The target is a DUF6950 domain-containing protein from Micavibrio aeruginosavorus.

Target sequence: MIHKLKNWPGAFASALSHAQSKPFIWGENDCCLFACNCILAITGVDLARTFRGYNTANEATAHIAGYGGLYELVSAICREHGMPEIPPRQARRGDPVLFEGGFGLTLGICVGDKIVAPGRNSLSSYGILKGLHAWRIE

Starting nanobody, numbered sequentially along its chain: QVQLAESGGGLVQPGGSLRLSCSASGGFIGVDIVGWYRQAPGKQRELVASIIKIGMSVTNYADSVKGRFTISRDNVEKRVYLEMNNLKPEDTAVYYCNAKKSGRDYWGQGTQVTVSS

Folding the sequences together gives this model.
């Protein structure tokens, strides 16, 4: 069962700060790896451990297609780690949120009333009302 | 629930072109993968082309249509298209739009494409 660490707010803030100036790069700083890096900082658990090592959009989408889509991939990993799906409006700081971004279906992290995810050269933010699915970290 | 509608099928001569269109209730919001499938009489339904839009569009094609067919997604018009060029008699089939959303498959009613001289 995955749980937030005692000092998770500071760790999360550091993870966001480190990601703020990074460009979007498949296999380094894409929406899935950004979300997993934040969760690693919050919980000490690397949800991306089994799929790190890809370098291209085609490799990333092959993993996603193998699960039947991004929703299925995220849902399967969250279920494996005891992270129940919740309504997006109930998401809290650090919870992953699946939303429709400018470039399609995107995974981000809740920062309160907003979702953050990598943009081209920095983090972009979106209103929480754009959320379609979310998962709870206890 | 996603309701899909295909259009653009018809009769065309070999070497001709058609453009299929698929629309969705909600304009493909939250849709993971959109695919075009086809089914010829007496055959199983087969994937022709698919598009995933996660950060950027990534497309996949059956070998039999590579270089001739192009799938695209238009977020302004809220449609997914299949441009079919250099059509051959073996492309004759009912073409179906498929959308994968939240772990479920949704299908349109199909549109007939007939390629004959």

All structures and outcomes here are computed predictions, and none has been tested by experiment.

Is there any binding penalty from swapping G to A at position 30, in the binder's CDR1?

Prediction: Yes, a large one. G30 makes a backbone hydrogen bond to the target's E100, whereas with alanine the binder cannot be placed with confidence. Glycine fits tight spaces and allows unusual backbone angles, so even an added methyl group may disturb the loop. The starting design remains the reference, the best design so far and the one each new swap is made on and compared with.

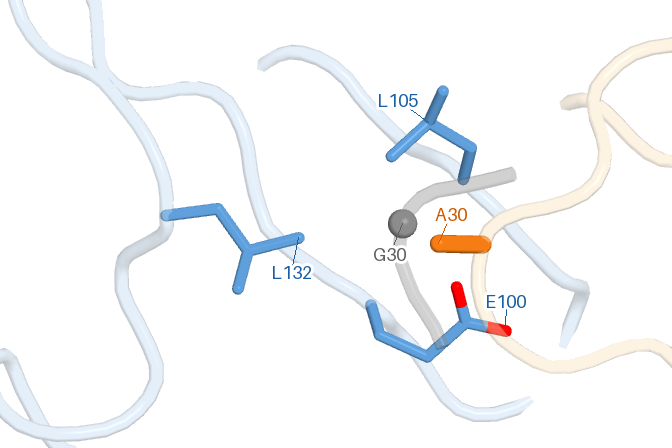
G to A at position 30, with the old side chain in gray, the new one in orange and target residues E100, L105 and L132 in blue. The close-ups each come from a single predicted structure, whose polar contacts are dashed; the description keeps to bonds found in a majority of the models.

Is S to Y at position 102, in CDR3, a neutral change as far as binding goes?

Prediction: No, it is highly beneficial. Serine hydrogen-bonds to the target's H133. Tyrosine keeps that bond and also rests against H133 and the target's Y71, which suggests that this aromatic patch welcomes another ring.

The pose shifts too, so some of the benefit may arise elsewhere. The binder's K53 gains a salt bridge to target E100, its G55 a backbone hydrogen bond to target L105, and its M56 a contact with target F24. In exchange, binder D32 loses its packing against target L70 and its bond to the Y71 backbone, and K53 leaves target F103. The design with Y102 becomes the reference.

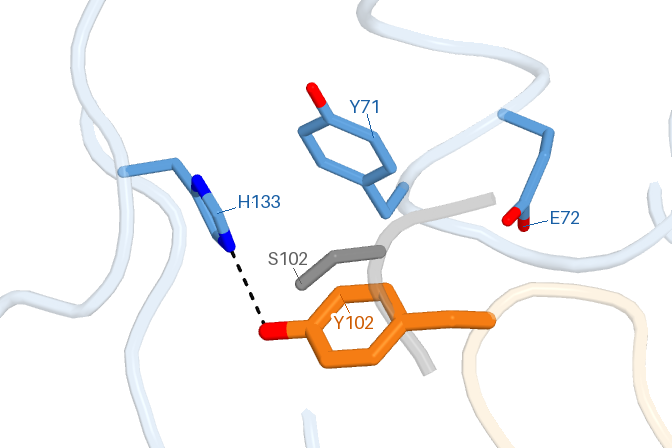
S to Y at position 102, beside the target's Y71, E72 and H133.

Does I to F at position 54, in CDR2, strengthen binding to the target?

Prediction: No, binding gets much weaker. I54 sits against I64 in a target helix, and phenylalanine leaves the binder without a reliable pose. A broad, rigid ring may be the wrong shape for this hydrophobic spot.

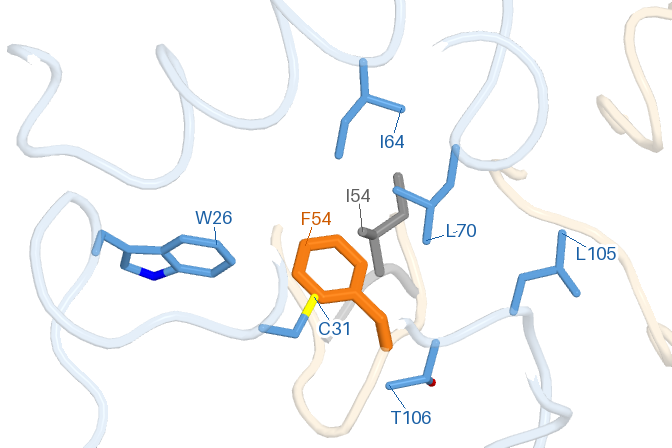
I to F at position 54, among the target's W26, I64, L70 and L105.

Any binding penalty from Y to P at position 102, in CDR3?

Prediction: Yes, a heavy one. Tyrosine lies against the target's Y71 and H133 and hydrogen-bonds to the latter, but no convincing complex emerges with proline. Proline has neither an aromatic ring nor a hydroxyl, and its restricted backbone may also bend the loop.

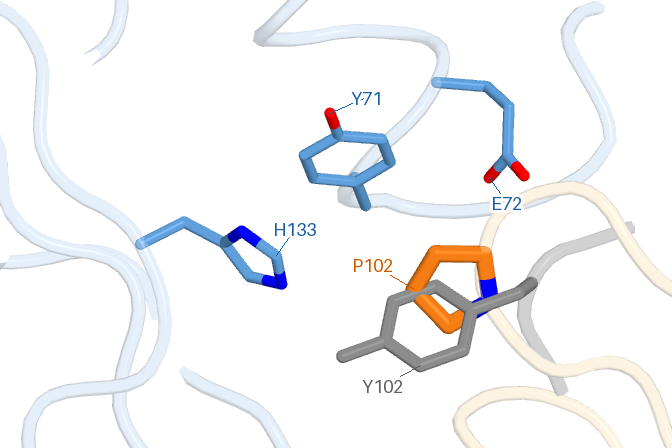
Y to P at position 102, with target residues Y71, E72 and H133.

Is I to L at position 29, in CDR1, neutral for binding?

Prediction: No, it is very detrimental. I29 touches the target's E100 and L132, both in strands, and with leucine the binder's placement becomes uncertain. The two side chains are equal in size and differ in where they branch, so shape probably matters here as well as hydrophobicity.

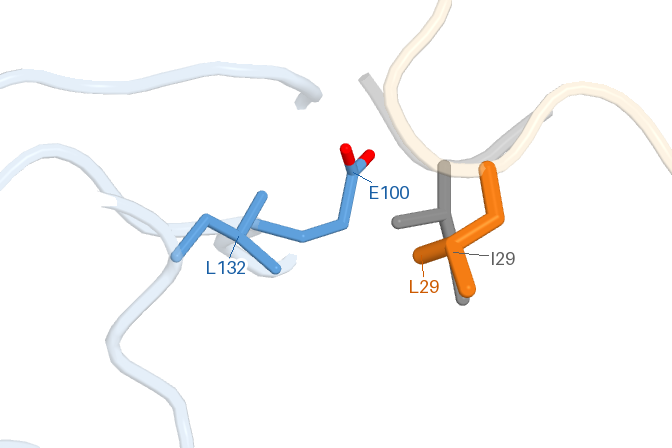
I to L at position 29, next to the target's E100 and L132.

Does M to V at position 56, in CDR2, tighten the binder's hold on the target?

Prediction: No, it loosens it greatly. M56 contacts the target's F24, F103 and R120, all in loops. The valine design has no dependable pose, perhaps because a short, branched side chain cannot reach where flexible methionine does.

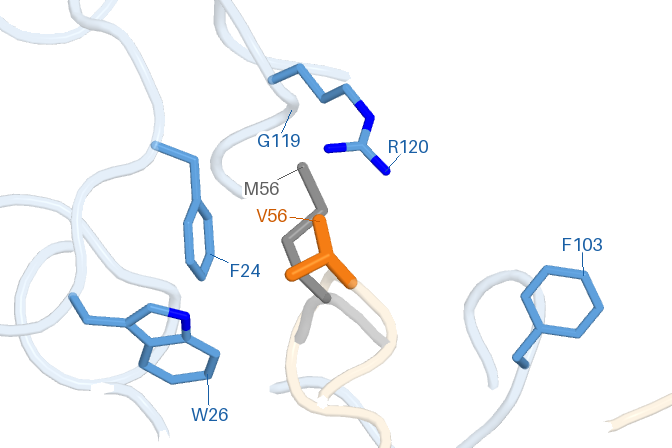
M to V at position 56, near the target's F24, W26, F103 and R120.

Does G to H at position 30, in CDR1, carry a binding penalty?

Prediction: Yes, a severe one. The reference has a hydrogen bond from the G30 backbone to target E100, while the histidine design finds no clear seat on the target. Since small alanine also fails, the trouble may be having a side chain at all.

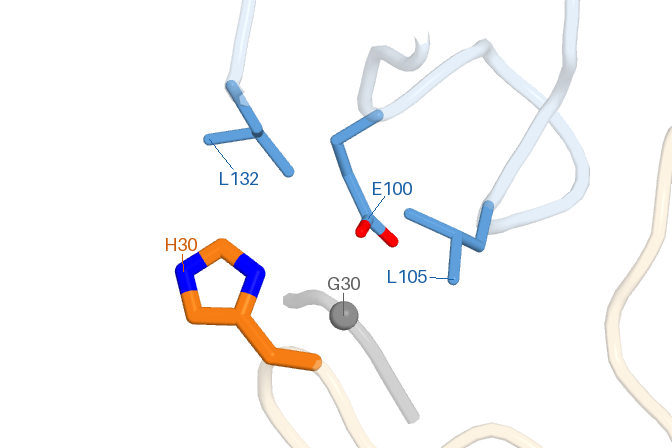
G to H at position 30, with the target's E100, L105 and L132.

As far as binding goes, is I to L at position 54, in CDR2, a neutral swap?

Prediction: No, it is strongly detrimental. Isoleucine leans on the target's I64, and its isomer gives no trustworthy pose. Extra bulk cannot explain this result, so the common thread with phenylalanine may be the loss of isoleucine's branch next to the backbone.

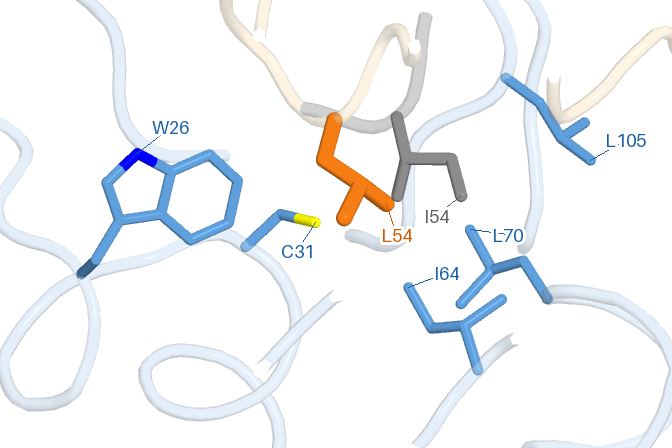
I to L at position 54, among target residues W26, I64, L70 and L105.

Does K to R at position 53, in CDR2, strengthen binding?

Prediction: Yes, it strengthens binding. Like lysine, arginine forms a salt bridge with the target's E100, lies against its G104 and pairs backbone to backbone with its L105. The new contact is next door, where binder I54 now reaches target L70. Arginine's longer side chain and broader charged group may hold E100 while letting the loop settle a little better. R53 joins Y102 in the reference.

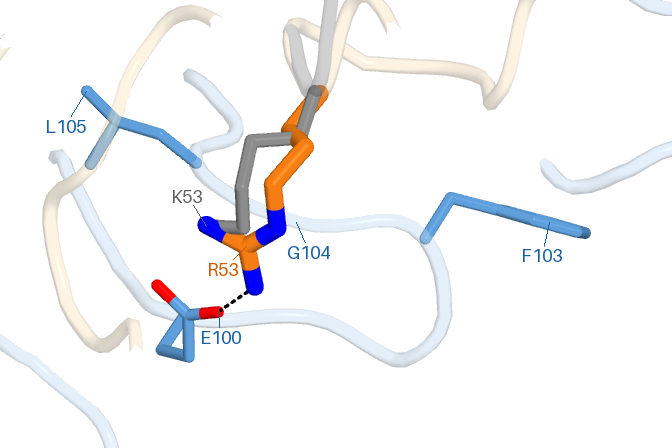
K to R at position 53, beside the target's E100, F103, G104 and L105.

With R53 in place, is there any binding penalty from Y to S at position 102, in CDR3?

Prediction: Yes, a large one. Returning to serine removes the ring that meets the target's Y71 and H133, and the complex can no longer be modelled with confidence. R53 apparently cannot make up for the missing tyrosine.

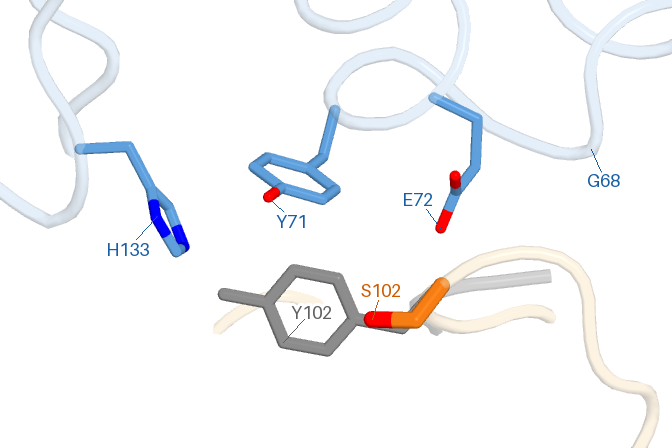
Y to S at position 102, near the target's G68, Y71, E72 and H133.

Is D to E at position 32, in CDR1, a neutral change for binding?

Prediction: No, it is highly detrimental. Both acids hydrogen-bond to the backbone of target L70, and glutamate adds contacts with target G69 and L105. Elsewhere, however, binder I54 parts from target L70, binder Y102 stops packing against target H133, and the framework's R73 loses a hydrogen bond to the backbone of target F103. The extra methylene may nudge the whole binder out of position.

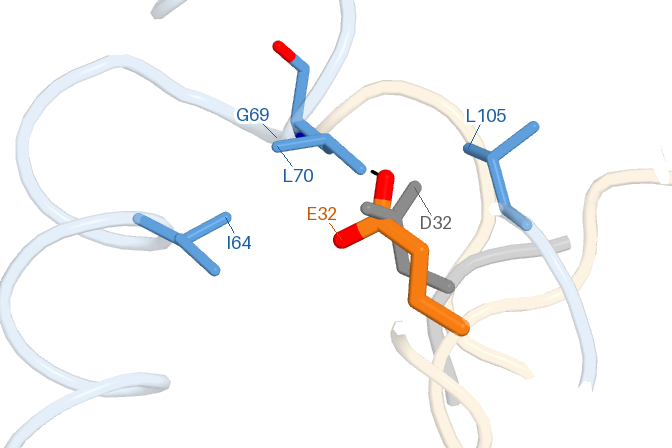
D to E at position 32, with target residues I64, G69, L70 and L105.

Does I to F at position 54 strengthen binding now that its CDR2 neighbour is R53?

Prediction: No, binding again gets much weaker. This time there is a pose to inspect. The ring keeps isoleucine's contacts with the target's I64 and L70 and extends to its W26, C31 and C32. Binder R53 picks up a bond to the backbone of target G102 and a contact with target F103, but loses its salt bridge to E100. Binder R73 loses its bond to F103, and binder D32 comes close to the similarly charged target E72. The added packing seems not to repay these polar costs.

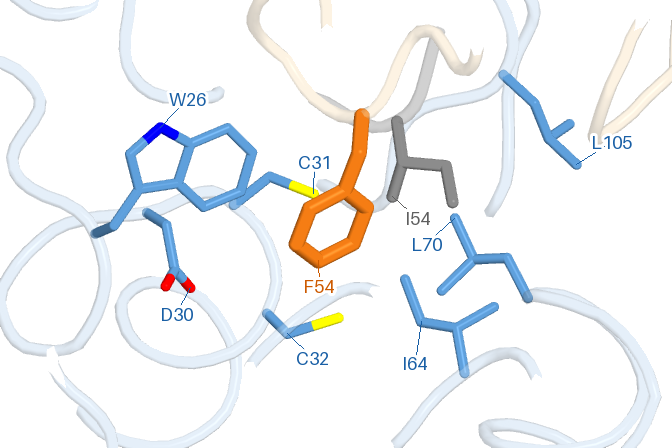
I to F at position 54, among the target's W26, C31, C32, I64 and L70.

Any cost to binding from V to H at position 58, in CDR2?

Prediction: None; it is a bonus. Valine touches the target's W26 and A57, while histidine touches only A57, so the contacts do not explain the gain. A more polar residue may simply suit this spot. H58 is carried into the reference alongside R53 and Y102.

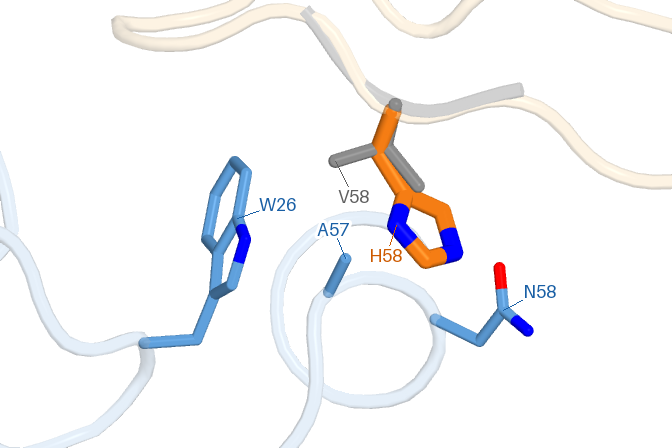
V to H at position 58, next to the target's W26, A57 and N58.

Is G to R at position 55, in CDR2, neutral where binding is concerned?

Prediction: No, it does great harm. The backbone of G55 hydrogen-bonds to that of target L105, and with arginine there is no well-defined pose. Such pairing brings the chains close together, probably too close to admit a long side chain.

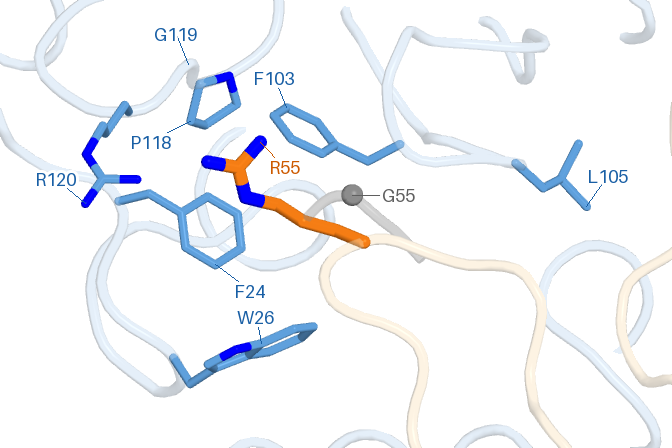
G to R at position 55, near the target's W26, F103, L105 and R120.

Does Y to S at position 102, in CDR3, strengthen binding in the design that carries H58?

Prediction: No, binding is far weaker. Where tyrosine packs against the target's Y71 and H133 and bonds to H133, serine only grazes its G68 and E72. The binder's G103 also loses a backbone hydrogen bond to E72, and its I29 loses contact with target L132. The tyrosine appears to steady the interface beyond its own patch.

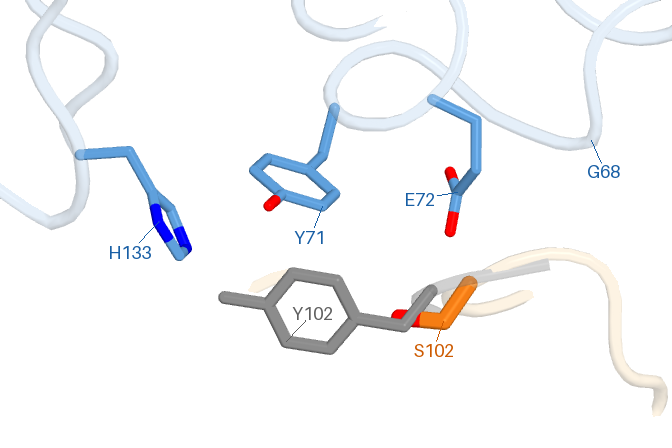
Y to S at position 102, with target residues G68, Y71, E72 and H133.

With H58 present, does D to E at position 32, in CDR1, bring a binding penalty?

Prediction: Yes, a penalty, though a less drastic one than before. Glutamate keeps aspartate's contact with target G69 and its bond to the target's L70 backbone, and adds packing against L70 and L105. Binder M56 also gains target G119. But E32 sits near the target's negative E72, and the binder's I54, R73 and Y102 lose the same contacts as in the earlier glutamate trial. That repetition points to side-chain length as the likely problem.

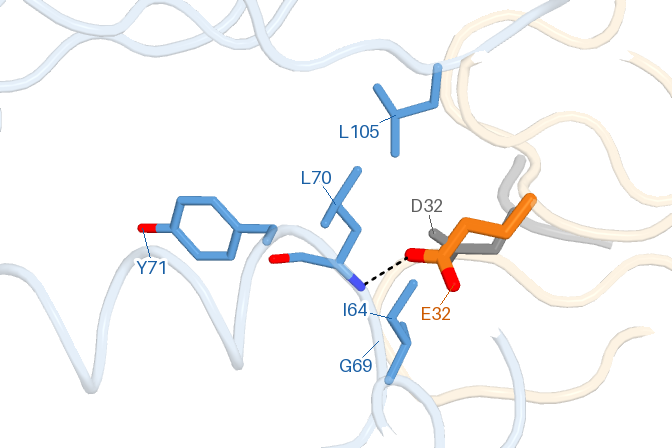
D to E at position 32, beside the target's G69, L70, Y71 and L105.

Is I to Y at position 29, in CDR1, a neutral swap for binding?

Prediction: No, it is very damaging. Tyrosine meets the same target residues as isoleucine, E100 and L132, so the local contacts offer little explanation. Binder R73 does lose its bond to the backbone of target F103. Taken with the leucine result, this suggests that the fit depends on isoleucine's particular shape.

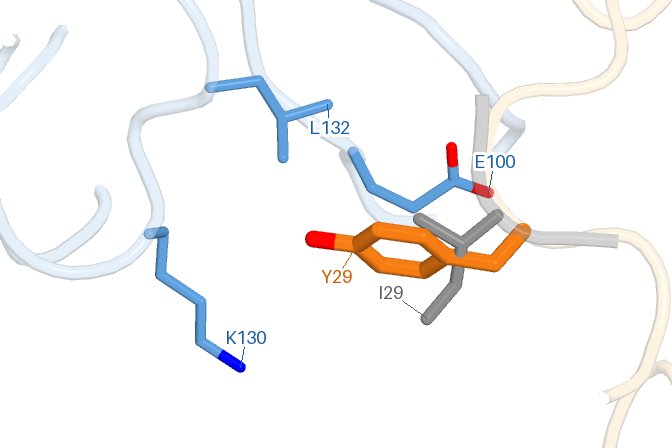
I to Y at position 29, next to the target's E100, K130 and L132.

Does G to N at position 30, in CDR1, make binding stronger?

Prediction: No, it becomes much weaker. G30 bonds through its backbone to target E100, and the asparagine design cannot be reliably positioned. Asparagine often tolerates the backbone angles that glycine favors, so its failure alongside alanine and histidine hints at a lack of room, though a need for flexibility remains possible.

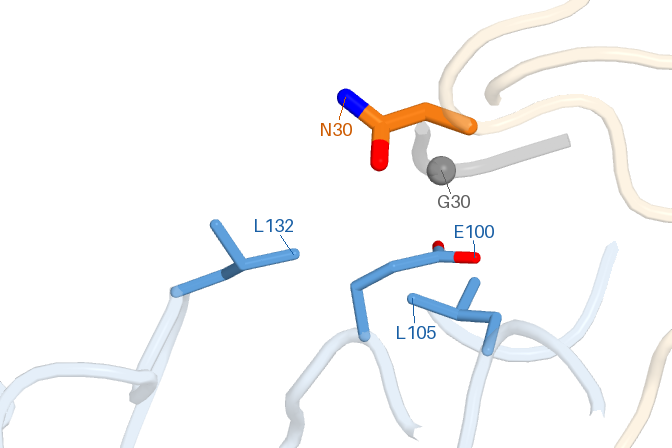
G to N at position 30, with target residues E100, L105 and L132.

The best design overall combines K to R at position 53, V to H at position 58 and S to Y at position 102, and is predicted to bind far better than the starting nanobody, with a confidently modelled interface.

Final sequence: QVQLAESGGGLVQPGGSLRLSCSASGGFIGVDIVGWYRQAPGKQRELVASIIRIGMSHTNYADSVKGRFTISRDNVEKRVYLEMNNLKPEDTAVYYCNAKKYGRDYWGQGTQVTVSS

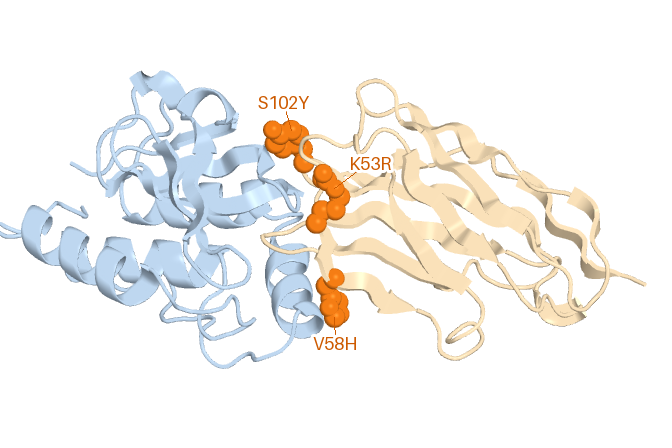
The final complex, with the target in pale blue, the binder in pale orange and the side chains that differ from the start as orange spheres.

Against this target, the predictions favor a tyrosine at binder position 102, offering a ring to the target's Y71 and H133 and a hydrogen bond to H133. In CDR2 they favor arginine at 53 to pair with target E100, and glycine at 55 so that the backbone can meet target L105. Around these, they prefer isoleucine at 54 against target I64 and L70, a long, flexible methionine at 56 among target F24, W26, F103 and R120, and histidine over valine at 58, beside target A57. In CDR1 they favor isoleucine at 29 against target E100 and L132, glycine at 30, and a short aspartate at 32 to bond to the backbone of target L70.

The changes they disfavor are side chains in place of either glycine, serine or proline at 102, valine at 56, a longer acid at 32, and leucine or an aromatic ring in place of isoleucine at 29 or 54. Even a swap that looks conservative or adds local contacts is expected to cost binding if it disturbs the salt bridge, backbone hydrogen bonds and close packing that hold the rest of the interface together.